Side-chain replacements in a minibinder against MsrB

The target is peptide methionine sulfoxide reductase MsrB from Hathewaya histolytica.

Target sequence: MNHKKEKEYKKLDTEKLKENLTELQYNVTQRNATEKPFLNKYDKHFEDGIYVDIVSGEPLFLSIDKFNSGCGWPAFSKPISRKYIKERADFSHGMSRIEVRSKNADSHLGHVFNDGPIENGGMRYCINSASLKFIAKDKLKEEGYEEFLPLFEKDKQEL

Starting binder sequence: NEEEEAEVRWMAGIMRKMSRARQRWLVRTALTSMDERLVELAAKMRRNAQRERGEEERRREEEEDERELRDLQRERRLFVGLRRALQ

Folding the sequences together gives this model.
Amino acid sequence: MNHKKEKEYKKLDTEKLKENLTELQYNVTQRNATEKPFLNKYDKHFEDGIYVDIVSGEPLFLSIDKFNSGCGWPAFSKPISRKYIKERADFSHGMSRIEVRSKNADSHLGHVFNDGPIENGGMRYCINSASLKFIAKDKLKEEGYEEFLPLFEKDKQEL
Amino acid sequence: NEEEEAEVRWMAGIMRKMSRARQRWLVRTALTSMDERLVELAAKMRRNAQRERGEEERRREEEEDERELRDLQRERRLFVGLRRALQ
Repeated sequence: MNHKKEKEYKKLDTEKLKENLTELQYNVTQRNATEKPFLNKYDKHFEDGIYVDIVSGEPLFLSIDKFNSGCGWPAFSKPISRKYIKERADFSHGMSRIEVRSKNADSHLGHVFNDGPIENGGMRYCINSASLKFIAKDKLKEEGYEEFLPLFEKDKQEL
Repeated sequence: NEEEEAEVRWMAGIMRKMSRARQRWLVRTALTSMDERLVELAAKMRRNAQRERGEEERRREEEEDERELRDLQRERRLFVGLRRALQ
């Protein structure tokens, strides 16, 4: 059986992270901070492409799964693949939530809730823009994400 | 033990602020995620035992993985207890 070797994503050490990330990006991904609602880069961003982890580049979400939830942060109905995320209970601030982190970089991304659109599986991944980097669809090949282009073909079935 | 039982009570108190359906969803989601990681970790530990690496590097990684295993098993016990407490 022939298969392509999967791209390996890993986390840089702390010193290099501080050099490569803004203070906001560092605090969100490494210190579990939450950026301001409604005033973040991707809240109202709906261009075709994918959102990858700002630390490792691992692919997290597709633009086609993004929706306007009104929550003030970018919201997605599902990840590209569960192999790039992990979920864990979060009891901070007197709340019971499910935190979402990237699997390889272990970046704090945000939280998932089960109050999303039922027609899309009922989930709402509410994610900090500061944890994400957007790769436009027409840049996927040159940025090394060509394997995700076929995922946009499935959404062209409209008849 | 008493420390884990106290932690379960603390978690249960926070959880009871939510509906029964959300309590069940949260506990199921957390346990599923822990079980998936346990499977992945076991597979990783088997692979790393077979790689050619310096003895010191291999030992440090094994100790790190064993620590994660213990932490996951403890957390899983807490959530099994939490599920029971919320019934």

All structures and binding effects described here are computed predictions, and none has been measured.

The first step makes the replacement L26I in helix 2 of the binder, and the modelled interface improves. The starting design cannot be placed reliably on MsrB, whereas I26 settles against target S96 and I98. Isoleucine branches closer to the backbone than leucine, a shape that may fit this surface better. L26I is kept.

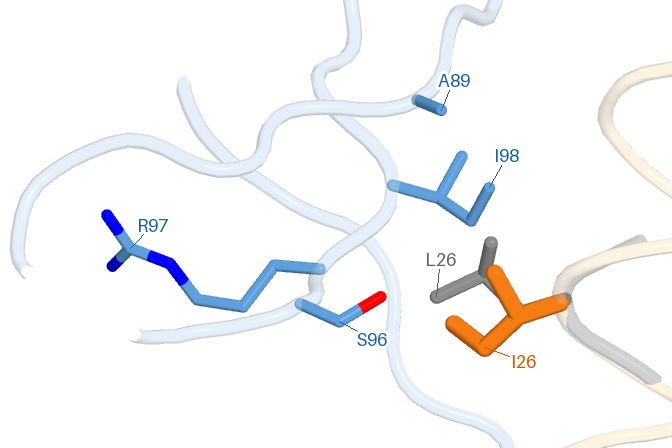
L26I beside target A89, S96, R97 and I98, with the old side chain gray, the new one orange and target residues blue. These views use one predicted model apiece and draw its polar contacts as dashes; the discussion ignores those that don't recur across predictions.

F79L, in helix 3, leaves predicted binding about the same. Phenylalanine rests on target A89 and F91, while leucine only grazes A89. New contacts elsewhere, including a salt bridge from binder E36 to target R82, may offset the loss. F79 stays.

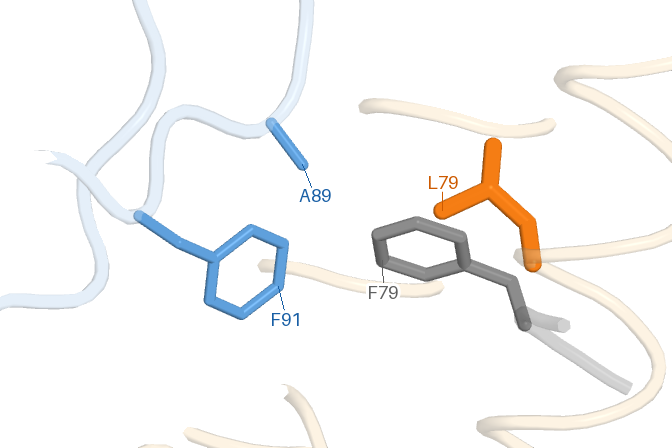
F79L with target A89 and F91.

With T29Y in helix 2, the modelled interface deteriorates sharply. Threonine sits against target I98, but the tyrosine variant has no dependable placement. The ring is probably too bulky for this site, and T29 is retained.

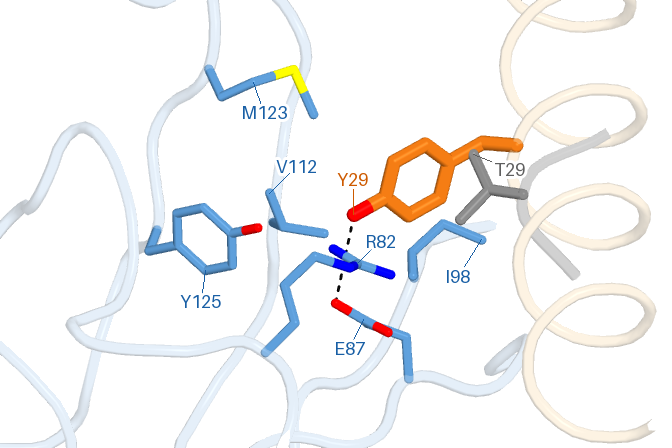
T29Y among target residues including E87, I98 and V112.

M18E, in the loop between helices 1 and 2, is predicted to boost binding. Both side chains lie against target S96. Binder R22 gains a hydrogen bond to that serine's backbone, while binder I14 loses touch with it. A polar residue may suit this spot better, and M18E is carried forward.

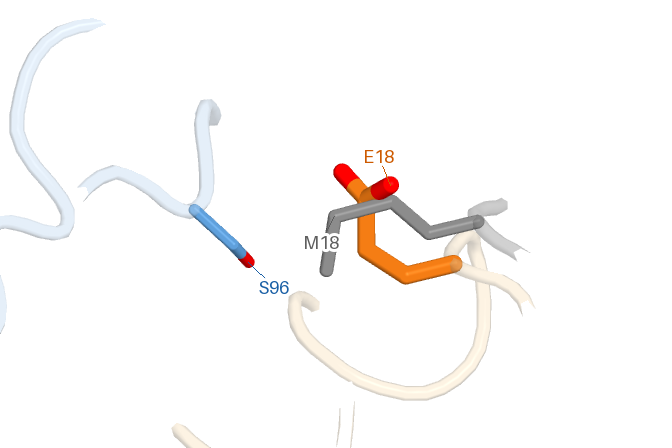
M18E with target S96.

The next step combines M15T/K17T in helix 1, and the modelled interface deteriorates. M15 lies on target F91, whereas T15 touches and hydrogen-bonds to target S96. Position 17 gives up only a glancing contact with target G94, and binder R22 loses its bond to the S96 backbone. Lost hydrophobic cover on F91 is a plausible cause, but the two effects cannot be separated. Neither replacement is kept.

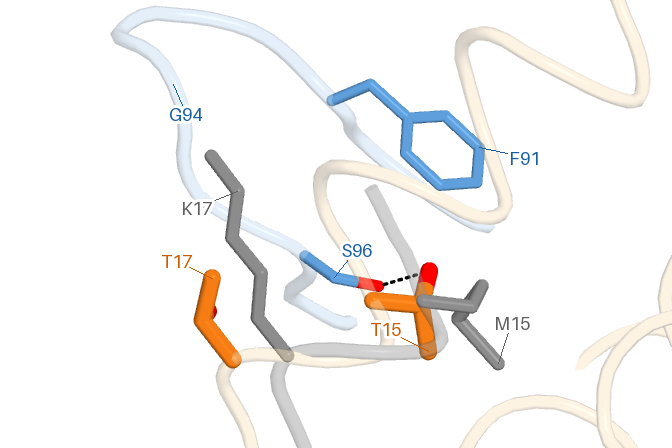
M15T/K17T with target F91, G94 and S96.

R22S/I26M, in helix 2, makes little difference to predicted binding. Serine forfeits the arginine's hydrogen bonds to target S96 and N114, while methionine meets target S96 and I98 as isoleucine does. A new hydrogen bond from binder E18 to S96 may compensate. The best design so far is unchanged.

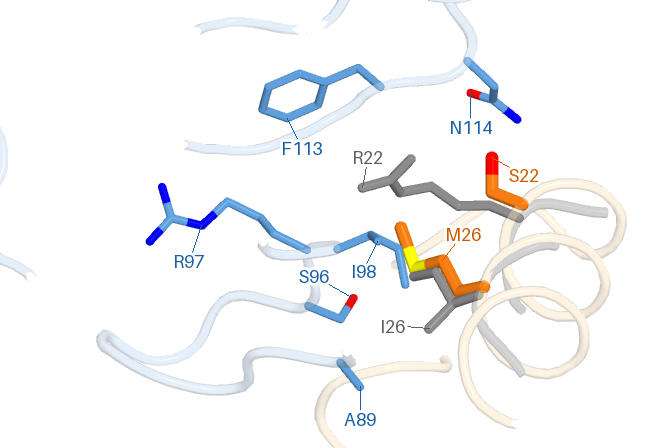
R22S/I26M with target residues including S96, I98 and N114.

R22Y/F79Y, spanning helices 2 and 3, is predicted to boost binding greatly. Y22 loses the hydrogen bond to target N114, but keeps the one to the target S96 backbone and adds packing there. Y79 leaves target F91 and hydrogen-bonds to the backbone of target A89, on which it still rests. The salt bridge from binder E36 to target R82 also forms. Tyrosine's pairing of ring and hydroxyl seems suited to surfaces with exposed backbone, although neither replacement can be credited alone. Both are kept.

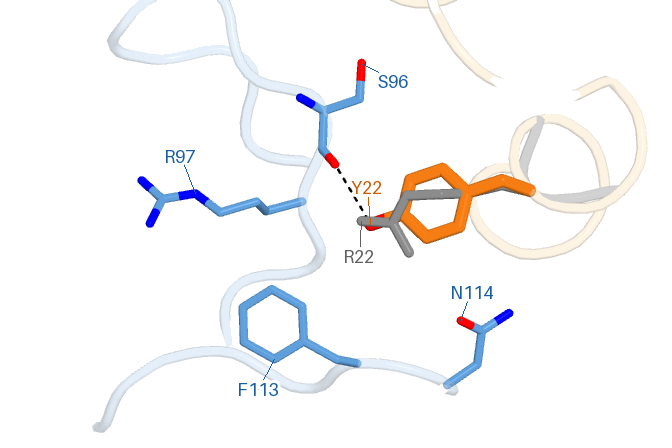
R22Y with target S96, R97, F113 and N114.

After W10R in helix 1, the modelled interface improves slightly. Tryptophan leans on target F91 and arginine hardly reaches it, so the contacts do not explain the gain. W10R joins the best design so far.

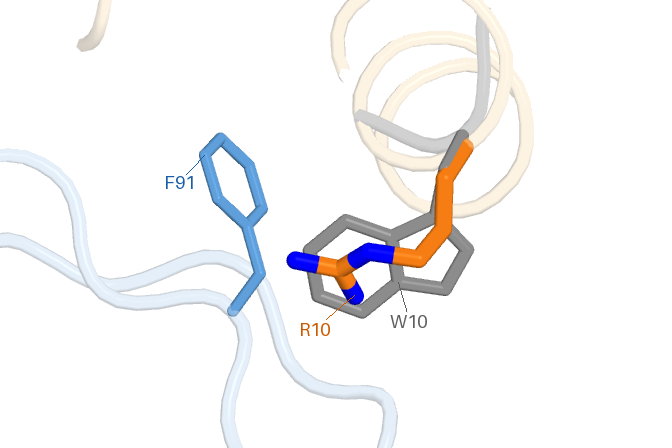
W10R with target F91.

A30H, in helix 2, is predicted to diminish binding. Alanine just brushes target E87, A89 and I98. Histidine presses on target R88 and A89 and hydrogen-bonds to the A89 backbone, but binder T29 and S33 lose their packing against E87. The larger residue may displace its neighbors, and A30 stays.

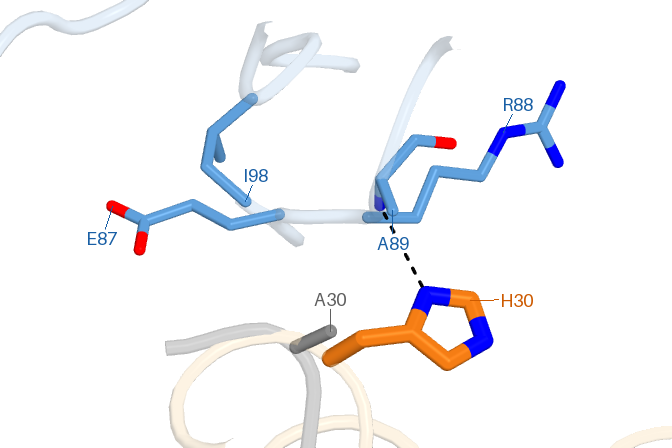
A30H with target E87, R88, A89 and I98.

Next door, T29I makes the modelled interface deteriorate. Isoleucine keeps threonine's contacts with target E87 and I98 and adds R88, yet binder E18 and Y22 no longer nestle against target S96. As with tyrosine, extra bulk here may disturb how the helix sits. T29 remains.

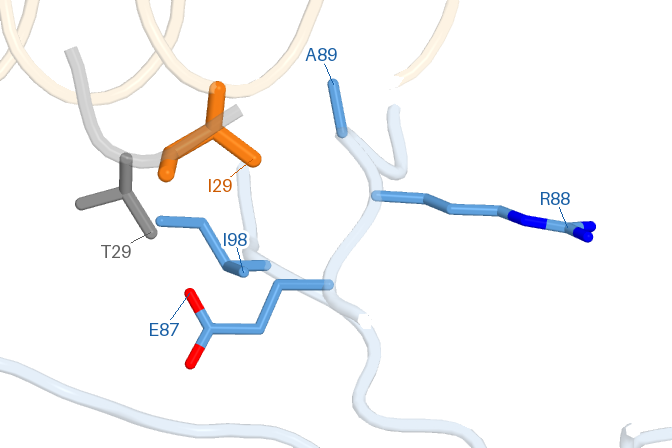
T29I with target E87, R88, A89 and I98.

Y22T is predicted to diminish binding severely. Without the tyrosine's packing and backbone hydrogen bond at target S96, the binder's position becomes uncertain. Small size alone is an unlikely explanation, since serine is tolerated here in R22S/I26M. Threonine's branched shape, often unfavorable in helices, may contribute. Y22 is retained.

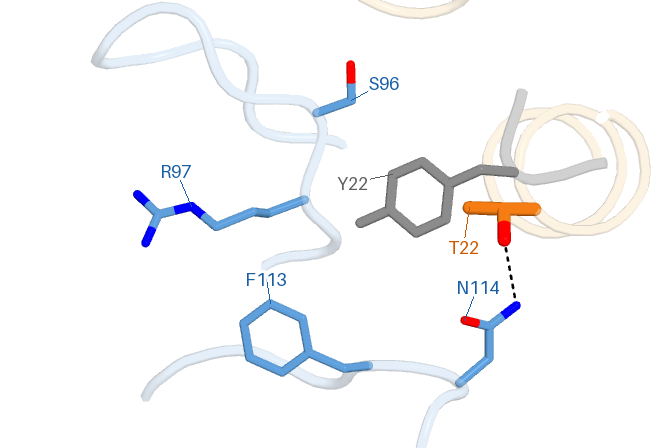
Y22T with target S96, R97, F113 and N114.

With R37D/E40D, farther along helix 2, the modelled interface deteriorates greatly. Beforehand, R37 lies against target K86 despite their shared positive charge, and E40 forms a salt bridge with target K103. Afterward, no trustworthy binding arrangement emerges. The shorter D40 may fail to reach the lysine, though this step alone cannot assign the cause. Both replacements are dropped.

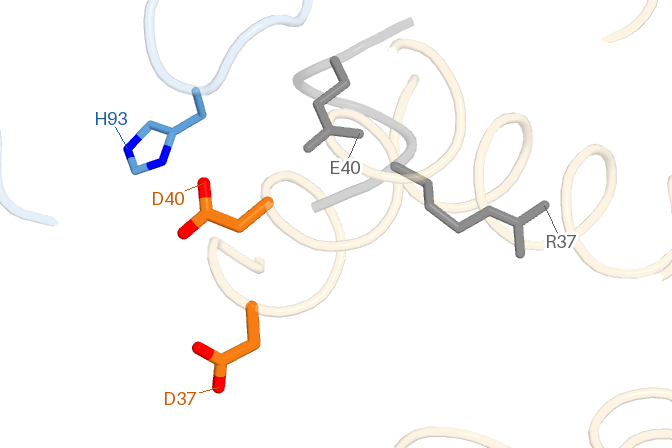
R37D/E40D with target H93, the old binder laid onto the new pose.

L82I, in helix 3, leaves the modelled interface essentially unchanged. Either isomer rests on target F91, suggesting that branching matters little to this hydrophobic contact. L82 stays.

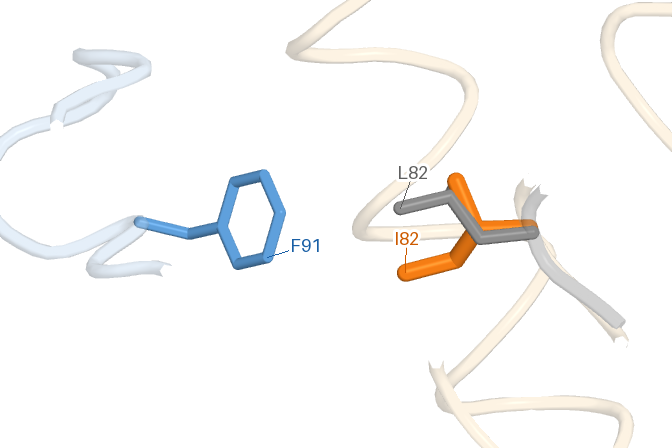
L82I with target F91.

M34L, in helix 2, is predicted to boost binding slightly. Neither side chain touches the target consistently, although binder M15 gains a contact with target S96. The effect is presumably indirect, perhaps through the binder's own packing. M34L is carried forward.

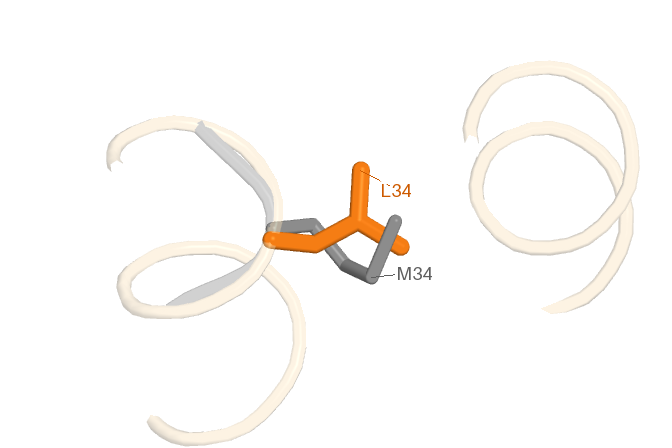
M34L, with no target residue near enough to be drawn.

The following step makes S33K in the same helix, and the modelled interface deteriorates steeply. Serine hydrogen-bonds to the backbone of target E87. Lysine still touches E87, but loses that bond and brings a positive charge near target R82. Binder Y22 also loses packing against target S96 and N114. Repulsion and the missing bond are likely contributors, and S33 is retained.

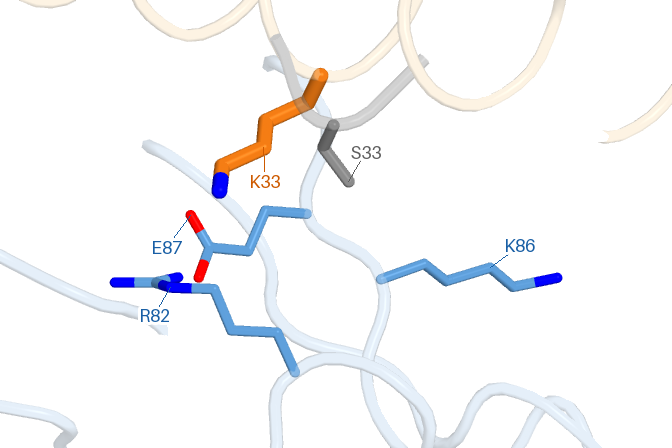
S33K with target R82, K86 and E87.

In helix 1, M15N is predicted to diminish binding greatly. Methionine spans target F91 and S96, while the asparagine variant cannot be positioned with confidence. Together with M15T/K17T, this suggests that short polar side chains are poor substitutes for a long hydrophobic one beside the target's aromatic ring. M15 stays.

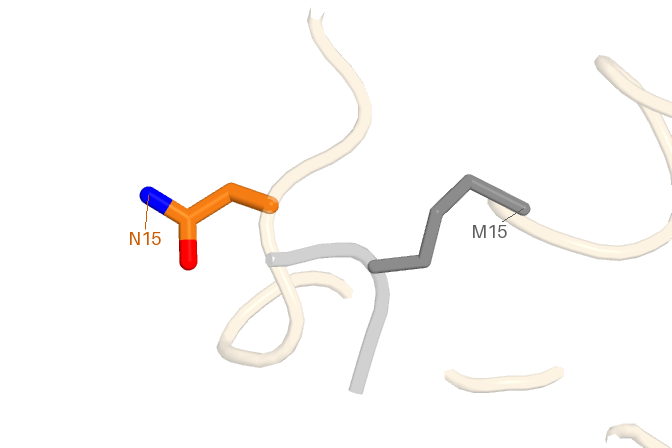
M15N, with the old binder laid onto the new pose and no target residue near enough to be drawn.

Y22R restores the original arginine, and the modelled interface deteriorates slightly. The hydrogen bond to the target S96 backbone survives, but the ring's packing on S96 and N114 goes, as does the contact of binder L82 with target F91. So small a loss hints that F79Y contributes to the large gain from R22Y/F79Y, although the surrounding sequence now differs. Y22 remains.

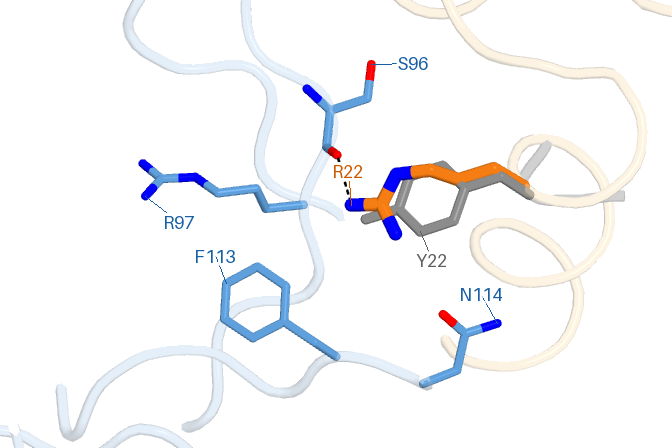
Y22R with target S96, R97, F113 and N114.

R37D on its own leaves predicted binding about level. Aspartate trades the like-charge contact with target K86 for salt bridges to target R88 and K103, and the contacts do not explain why this brings no gain. The result points to E40D, or the combination, as the problem in R37D/E40D. R37 stays.

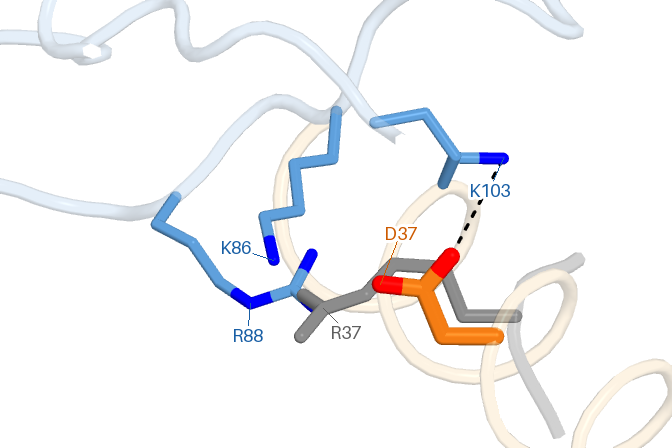
R37D with target K86, R88 and K103.

The best design overall carries W10R/M18E/R22Y/L26I/M34L/F79Y. Its interface is modelled with confidence, and it is predicted to bind far better than the starting design.

Final binder sequence: NEEEEAEVRRMAGIMRKESRAYQRWIVRTALTSLDERLVELAAKMRRNAQRERGEEERRREEEEDERELRDLQRERRLYVGLRRALQ

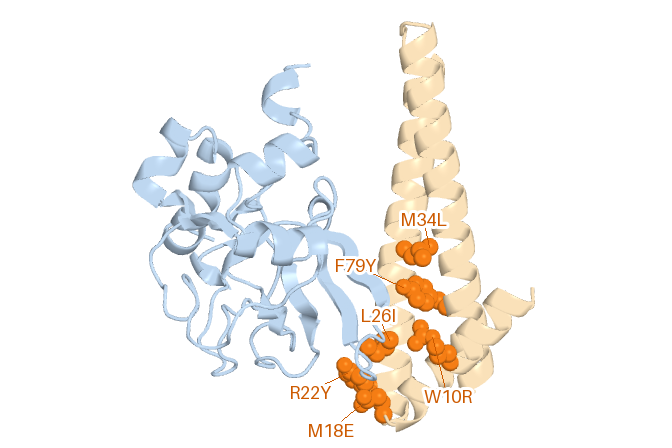
The final complex, with the target pale blue, the binder pale orange and side chains that differ from the start as orange spheres.

Against MsrB, the predictions favor a binder whose helix 2 lies closely along the target strands bearing E87 and I98. On that helix they prefer isoleucine to leucine at 26, with small residues at T29, A30 and S33, the last bonding to the target backbone. Binder W25, never varied, lies against target I98, V112, F113, N114 and M123. Tyrosines at binder positions 22 and 79 combine packing with hydrogen bonds to the backbone of target S96 and A89, and glutamate is preferred to methionine at 18.

Around this center, the favored design covers target F91 with the hydrophobic binder residues M11, I14, M15 and L82, and pairs binder E36 and E40 with target R82 and K103. The predictions argue against extra bulk at binder positions 29 and 30, lysine at 33, threonine at 22, short polar residues at 15 and, less certainly, a shorter acid at 40. They tend to favor preserving the fit of neighboring residues over adding contacts at a single position.